Scientist: The target is a PqqD family protein from Eubacteriales: MQIKPGFAMRKIAGSNIVVPVGAASSDFNGMITLNDTGAFLWNCFLQPTTEAQVVEALMNEYEVERQRAAADVAHFAALLRENDLLAE

The starting binder is an antibody Fv: VH: DVQLVESGGGLVQPGGSRKLSCAASGFTFSDSMMHWVRQAPEMGLEWVAYILDDEGTKYYGDTVKGRFTISRDNPKNTLFLQMTSLRSEDTAMYYCARTSDDEDLAIIGADYWGQGTSVTVSS VL: NIMLTQSPSSLAVSAGERVTMSCKSTQSVVLFGSDVNLLAWYQQKPGQSPKLLIYWASNRYSGVPDRFTGSGSGTDFTLTINSVQPEDLAVYYCHQSLRSFTFGGGTKLEIK

Predicted starting complex, target first:
Amino acid sequence: MQIKPGFAMRKIAGSNIVVPVGAASSDFNGMITLNDTGAFLWNCFLQPTTEAQVVEALMNEYEVERQRAAADVAHFAALLRENDLLAE
Amino acid sequence: DVQLVESGGGLVQPGGSRKLSCAASGFTFSDSMMHWVRQAPEMGLEWVAYILDDEGTKYYGDTVKGRFTISRDNPKNTLFLQMTSLRSEDTAMYYCARTSDDEDLAIIGADYWGQGTSVTVSS
Amino acid sequence: NIMLTQSPSSLAVSAGERVTMSCKSTQSVVLFGSDVNLLAWYQQKPGQSPKLLIYWASNRYSGVPDRFTGSGSGTDFTLTINSVQPEDLAVYYCHQSLRSFTFGGGTKLEIK
């Protein structure tokens, strides 16, 4: 699974803002605001990956137990799917 | 202290073009995300476009995409909205607005608004 | 696309009464991994520009009287005016900034 092409993430005054870039991203309407944890997960999904691999990455970056990390990753992947941002 | 003053509105024929300006003062314009918001007569608010501080990151509402262009001149503290292919449904009061956010927090909203400039699209 | 539905579309009350109005979103407006809801309320008095009233669902913006209270989370939000004053005659809009920017249709408050 991987985030679809055509998006950039910028930090504006402490907020992480995901925006479509170029005309090729015309199917995505608007921007997404992310906190720092969301930005970390976004970067994990920029390359082909699995939820299990992202869980390991999150646990290596943060002091979080596996069950909570898995729930957060699943929640983030669901957010990507609901916004049609994820290539399976 | 903070002021946003819109100008450039008026009467225009369908299919015509118009460029709106917003003069900003009282804050560091080049650090702010800026918006255009419109309100048709006796209607609600509609977000039109935003532009980030980098002058290149822009986004448009579906109703204006492809017809309107937001831009900014940071040295002159000025925001613009270039409108083309105008339609009767573009008749509205057009507001310039500034997004405020805390440096460590998420977007809180548009804390300063101009008084608006009126655009009427009619033959 | 996150749509916001406000209810009622209008109401009329006497000064001193308590008023509640609703804003519902089609999707959660919670900032991922936090308790922050990117939902704001604006007040627009007749002939004036909108003014920011509440941010992050429940935080009063600077200078907003404490009779204005925002509440709710996720998809369901409420603006309450505990003792309505004559100057509160306005249209109230909710707004989300999680995914793009969207306004609700507004709730018009009239004072009898």

Where do they meet?

Colleague: All structures and binding effects here are predictions, with no binder made or tested. Numbering is sequential along each chain; antibody residues carry VH or VL, and unlabelled residues are the target's. VH D53 and VH D54 form salt bridges with R10, VL CDR3 pairs its backbone with strand residues M31 and T33, and VL F32 rests against helical residues including L41, H75 and F76.

Scientist: What does R to Q at VL position 99 do?

Colleague: The arginine lies against F28 and N83, hydrogen bonding to N83 and the N29 backbone. Predicted affinity holds steady, so the parent sequence, our best so far, stays. Glutamine keeps the N83 bond, and VH Y59 gains one to the N29 backbone, perhaps compensating.

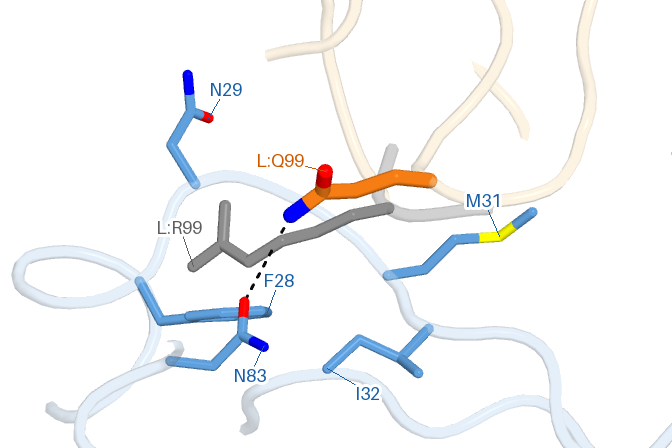
R to Q at VL position 99, with the old side chain gray, the new orange, and target residues including F28, N29 and N83 blue. Only one of the repeated predictions is pictured each time, with dashes for its possible hydrogen bonds; the discussion ignores those that don't recur across predictions.

Scientist: And G to S at VH position 56, with L to F at VL position 98?

Colleague: The glycine has no lasting contact, while the leucine pairs backbones with T33. The modelled interface improves, and both mutations enter the parent sequence. Serine hydrogen bonds to R10; phenylalanine keeps the pairing and reaches I32 and L79. Either the polar bond or the added hydrophobic packing could be responsible.

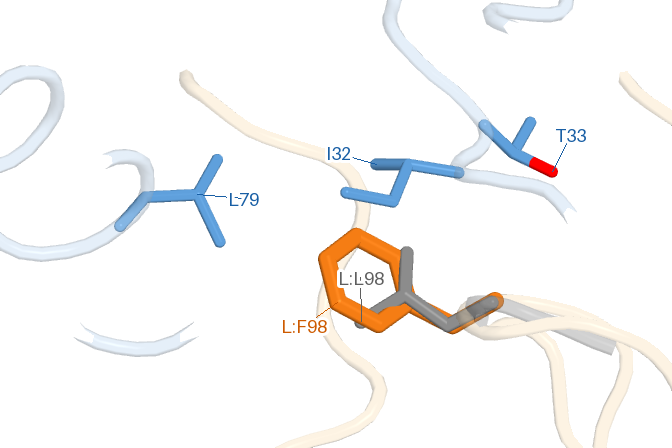
L to F at VL position 98, beside target I32, T33 and L79.

Scientist: How about T to V at VH position 57, plus R to S at VL position 99?

Colleague: The threonine touches V19; the arginine now contacts F28, N29, I32 and N83. Predicted affinity falls. Valine still meets V19, but serine only grazes M31, I32 and N83, making the shortened side chain the likelier cause.

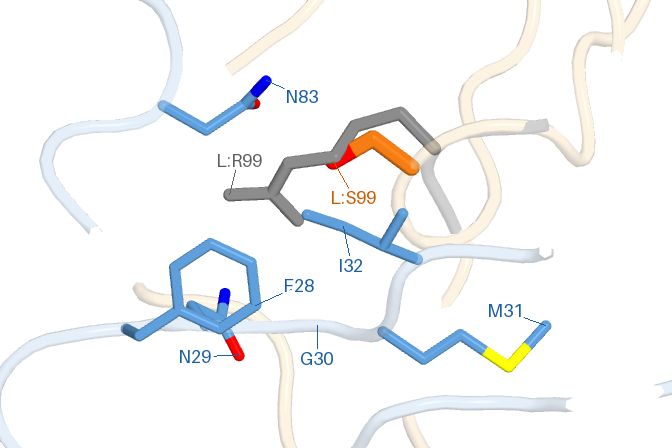
R to S at VL position 99, near target F28, I32 and N83.

Scientist: What about R to S at VL position 99 alone?

Colleague: With the same arginine contacts at stake, the modelled interface again deteriorates. Serine hardly reaches the target. Since glutamine is tolerated earlier, length may matter more than charge in this setting.

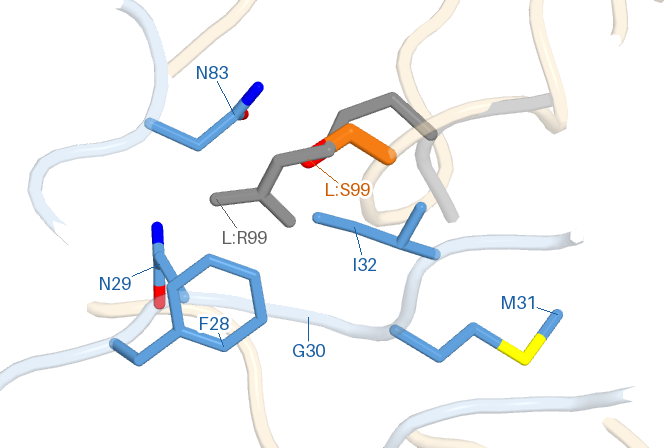
R to S at VL position 99, with target F28 through I32 and N83.

Scientist: Suppose we take D to Y at VH position 102 and S to G at VL position 100?

Colleague: The aspartate brushes G14, and the serine hydrogen bonds to the M31 backbone. This step lowers predicted affinity. No reliable binding geometry emerges, so contacts cannot tell us which mutation is responsible.

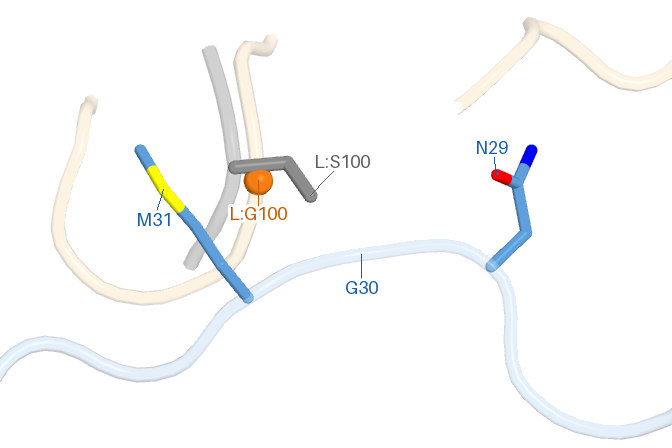
S to G at VL position 100, alongside target N29, G30 and M31.

Scientist: What follows from I to G at VH position 108, Q to F at VL position 27 and R to S at VL position 99?

Colleague: Of these, only the arginine holds the target steadily, at F28, N29, I32 and N83. Predicted affinity rises, and all three join the parent sequence. VL F27 covers H75, A78, L79 and E82, while VH G108 makes no lasting contact and VL S99 very little. The aromatic ring on the helix plausibly outweighs the serine's cost, though the glycine could help indirectly.

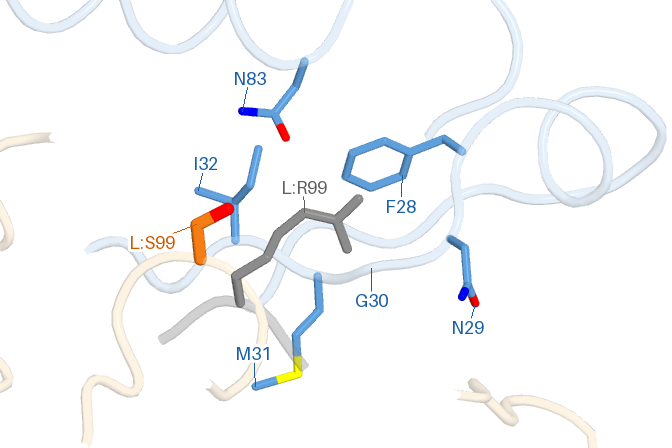
R to S at VL position 99, shown with target N29, I32 and N83.

Scientist: In VL, what of F to Y at position 27, F to Y at position 32 and D to Q at position 35?

Colleague: VL F27 covers that helix, VL F32 nestles among L34, G38, L41, H75, F76 and L79, and VL D35 skims R68. The modelled interface deteriorates sharply, leaving no dependable placement. Burying a hydroxyl at VL position 32 may be costly, but this step doesn't isolate it.

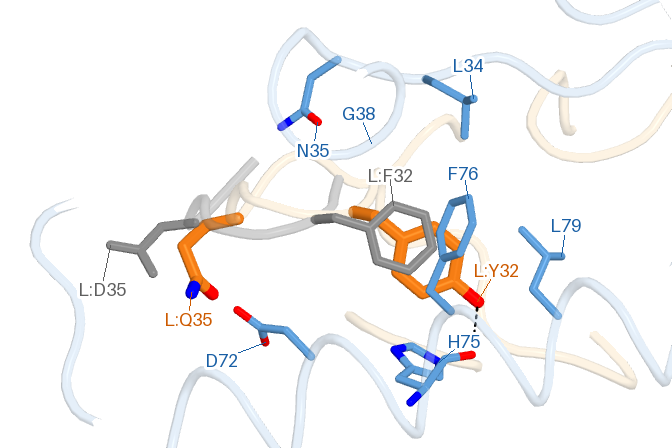
F to Y at VL position 32 and D to Q at VL position 35, near target N35, H75 and F76.

Scientist: Also in VL, F to M at position 27, L to H at position 31 and S to Y at position 100?

Colleague: The phenylalanine lies on the helix, the leucine along T33, L34 and N35, and the serine bonds to M31. There is a large fall in predicted affinity, and the arrangement becomes uncertain. Lost hydrophobic packing or crowding beside the strand might contribute.

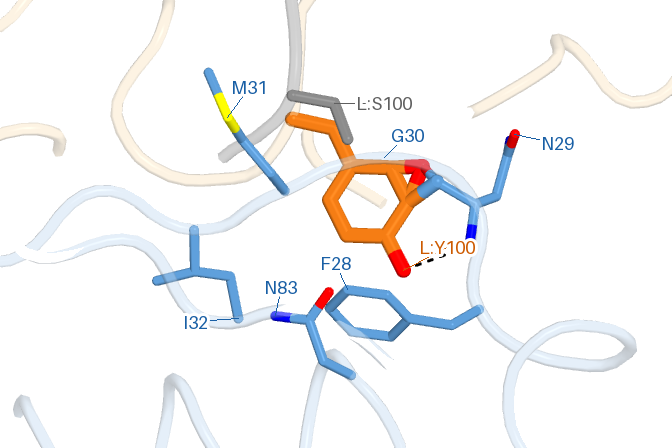
S to Y at VL position 100, among target N29, G30 and M31.

Scientist: How does L to F at VH position 52 fare?

Colleague: The leucine rests on I12. The modelled interface deteriorates, although phenylalanine touches R10, I12 and I17. VH M33 trades M31 for I12, suggesting that the ring disturbs neighbouring packing. More contacts need not mean a better fit.

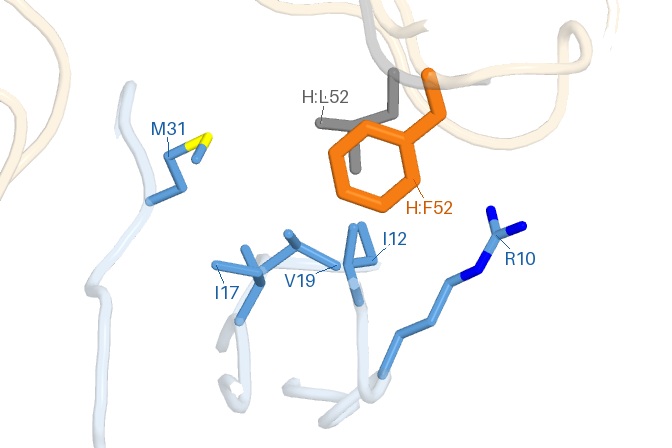
L to F at VH position 52, facing target R10, I12 and I17.

Scientist: Consider Y to T at VH position 50, F to W at VL position 27 and L to V at VL position 31.

Colleague: The old residues meet M31, the H75 helix and T33 through N35, respectively. Predicted affinity falls steeply. The complex is too uncertain to read, though shrinking two packing residues while enlarging another could spoil the fit.

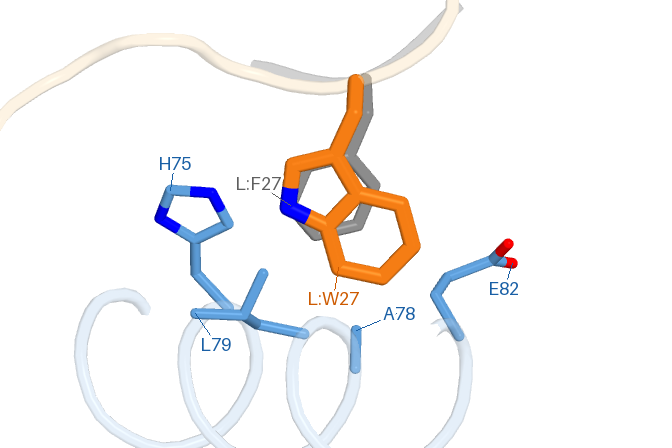
F to W at VL position 27, overlaid on the earlier design's pose beside target H75, A78, L79 and E82.

Scientist: And F to S at VL position 32, with S to W at VL position 34?

Colleague: The phenylalanine fills the hollow around L41 and F76; the serine only brushes N35 and R68. The modelled interface deteriorates badly, with no trustworthy pose. Probably a ring added nearby cannot replace the one removed.

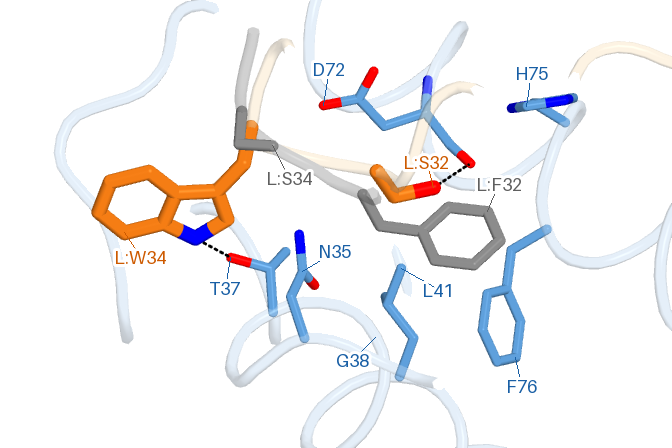
F to S at VL position 32 and S to W at VL position 34, with target N35, L41 and F76.

Scientist: What happens with I to G at VH position 107?

Colleague: The isoleucine leans on T33. Predicted affinity is essentially unchanged, and the parent sequence stays. Glycine merely grazes S15, so that packing seems dispensable, or is offset by VH D53 regaining its salt bridge to R10.

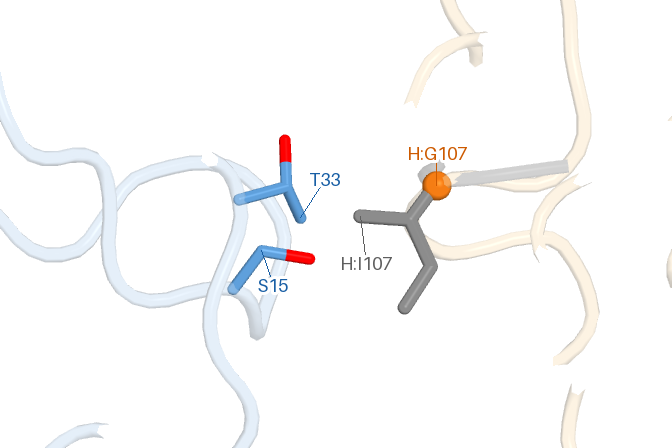
I to G at VH position 107, with target S15 and T33.

Scientist: And E to D at VH position 103?

Colleague: The glutamate skims A13 and G14. The modelled interface is about the same, so the mutation is left behind. Aspartate just reaches A13; keeping the charge at such a marginal contact probably changes little.

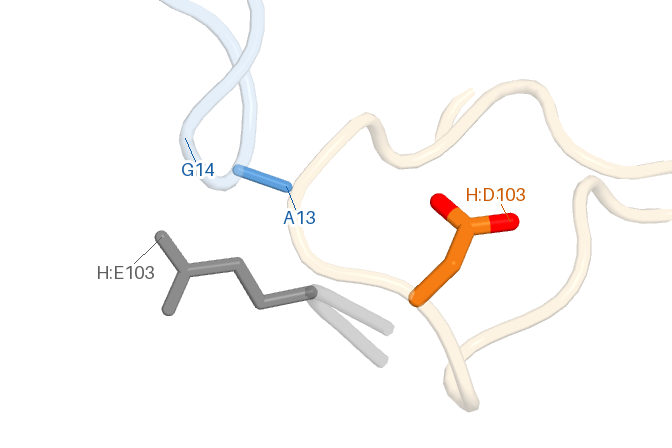
E to D at VH position 103, near target A13 and G14.

Scientist: What does S to G at VL position 100 do by itself?

Colleague: The serine bonds to the M31 backbone through both its backbone and its hydroxyl. Predicted affinity rises greatly, giving a new parent sequence. Glycine retains the backbone pairing, while VH Y50 gains G30, VH L52 gains I17 and VH D53 bridges to R10. Removing the side chain may let the partners settle closer. The earlier loss with this mutation may therefore reflect VH Y102 or the different parent sequence.

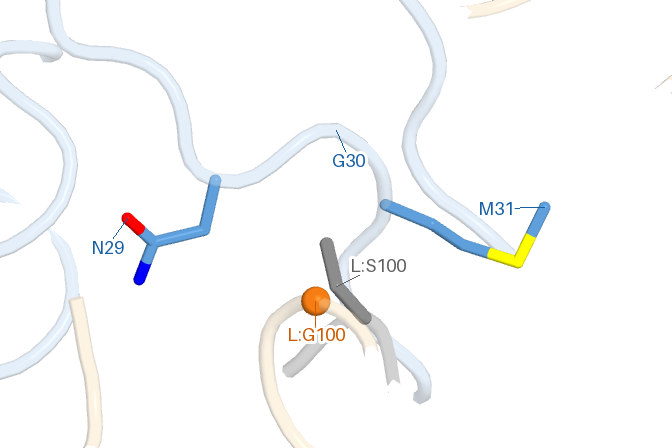
S to G at VL position 100, next to target N29, G30 and M31.

Scientist: In VL, how about F to Y at position 27, L to K at position 31 and L to E at position 38?

Colleague: The phenylalanine contacts H75, A78 and L79; VL L31 meets L34 and N35, and VL L38 meets T33. The modelled interface deteriorates markedly. Tyrosine keeps the packing and adds hydrogen bonds to the helix backbone, but lysine loses L34 and glutamate scarcely reaches T33. Putting charges at these hydrophobic contacts looks the likelier problem.

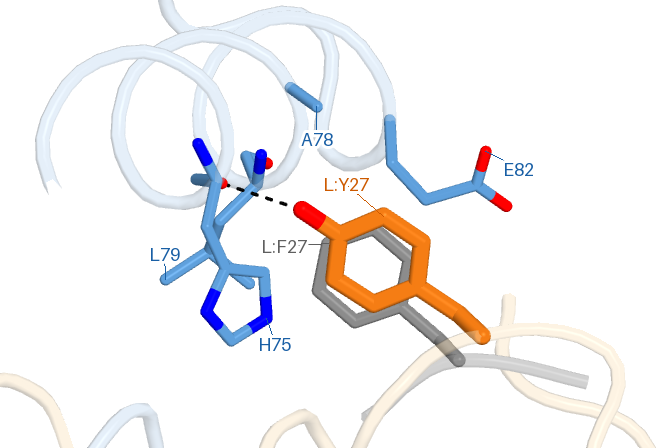
F to Y at VL position 27, against target H75, A78 and L79.

Scientist: What about Y to W at VH position 50, E to Y at VH position 103 and F to L at VL position 98?

Colleague: The tyrosine lies on G30 and M31 and bonds to the G30 backbone, the glutamate touches A13, and the phenylalanine meets L79 and T33. Predicted affinity falls a long way. VH W50 keeps only M31, VH Y103 has no stable contact, and VL L98 retains just the T33 pairing. Any of these losses could contribute.

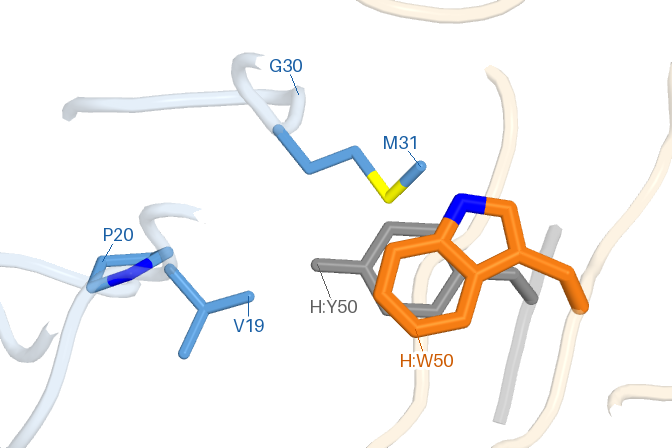
Y to W at VH position 50, beside target V19, P20, G30 and M31.

Scientist: And F to D at VL position 98?

Colleague: The ring sits against L79 while its backbone pairs with T33. The modelled interface deteriorates severely, and no convincing pose remains. Aspartate probably both removes packing and brings an unpaired charge to a hydrophobic surface.

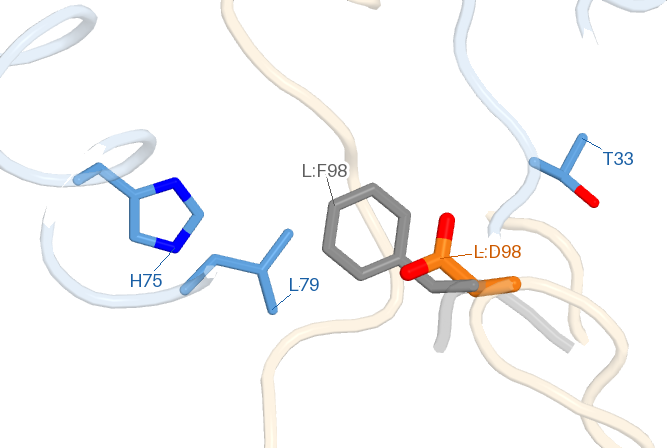
F to D at VL position 98, with target T33, H75 and L79.

Scientist: What comes of F to H at VL position 27 and F to S at VL position 32?

Colleague: Both rings touch H75 and L79, with VL F32 extending to L41 and F76. Predicted affinity falls heavily, and the geometry is unresolved. More polar replacements probably suit this patch poorly, though their effects cannot be separated.

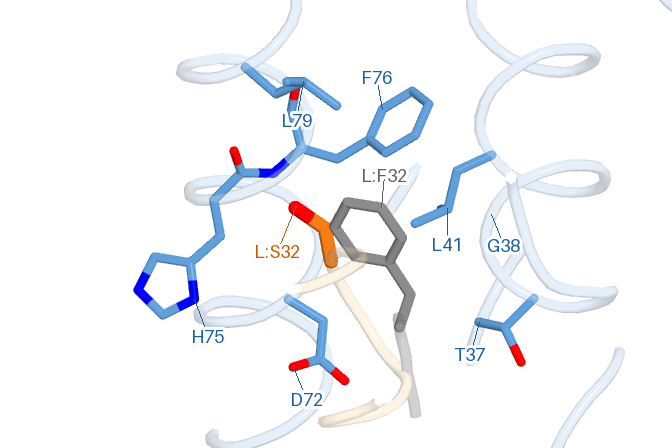
F to S at VL position 32, amid target L41, H75, F76 and L79.

Scientist: Which design comes out best?

Colleague: The one carrying VH S56 and VH G108 with VL F27, VL F98, VL S99 and VL G100. Its modelled interface is confident and greatly improved over the start: VH: DVQLVESGGGLVQPGGSRKLSCAASGFTFSDSMMHWVRQAPEMGLEWVAYILDDESTKYYGDTVKGRFTISRDNPKNTLFLQMTSLRSEDTAMYYCARTSDDEDLAIGGADYWGQGTSVTVSS VL: NIMLTQSPSSLAVSAGERVTMSCKSTFSVVLFGSDVNLLAWYQQKPGQSPKLLIYWASNRYSGVPDRFTGSGSGTDFTLTINSVQPEDLAVYYCHQSFSGFTFGGGTKLEIK

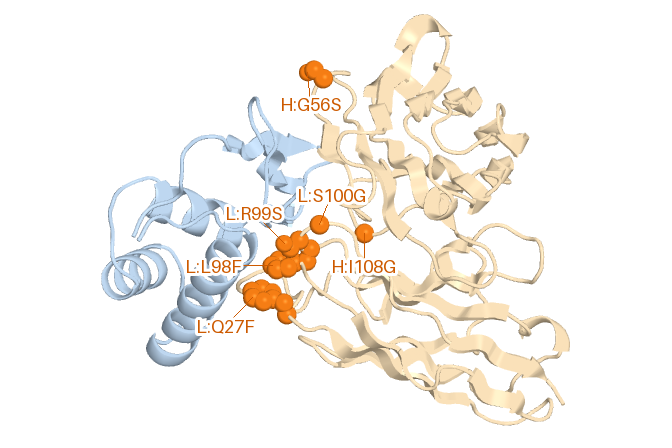
The final complex, with the target pale blue, the binder pale orange and side chains that differ from the start as orange spheres.

Scientist: So what does this target want from a binder?

Colleague: The predictions favor phenylalanines at VL positions 27, 32 and 98, gathered around L79 on the helical face. They favor backbone pairing with M31 and T33, with glycine at VL position 100 the clearest single gain. VL L31 and VL L38 supply hydrophobic packing along that strand, VH Y50 and VL F101 meet M31, and VH D53 and VH D54 offer acids to R10. VL position 99 supplies a polar partner for N83; serine serves in the final design, though introduced alone it lowers predicted affinity.

The predictions argue against phenylalanine in place of VH L52 and aspartate at VL position 98. Less certainly, because the mutations come in groups, they also disfavor polar replacements for VL F32 and charges at VL positions 31 and 38.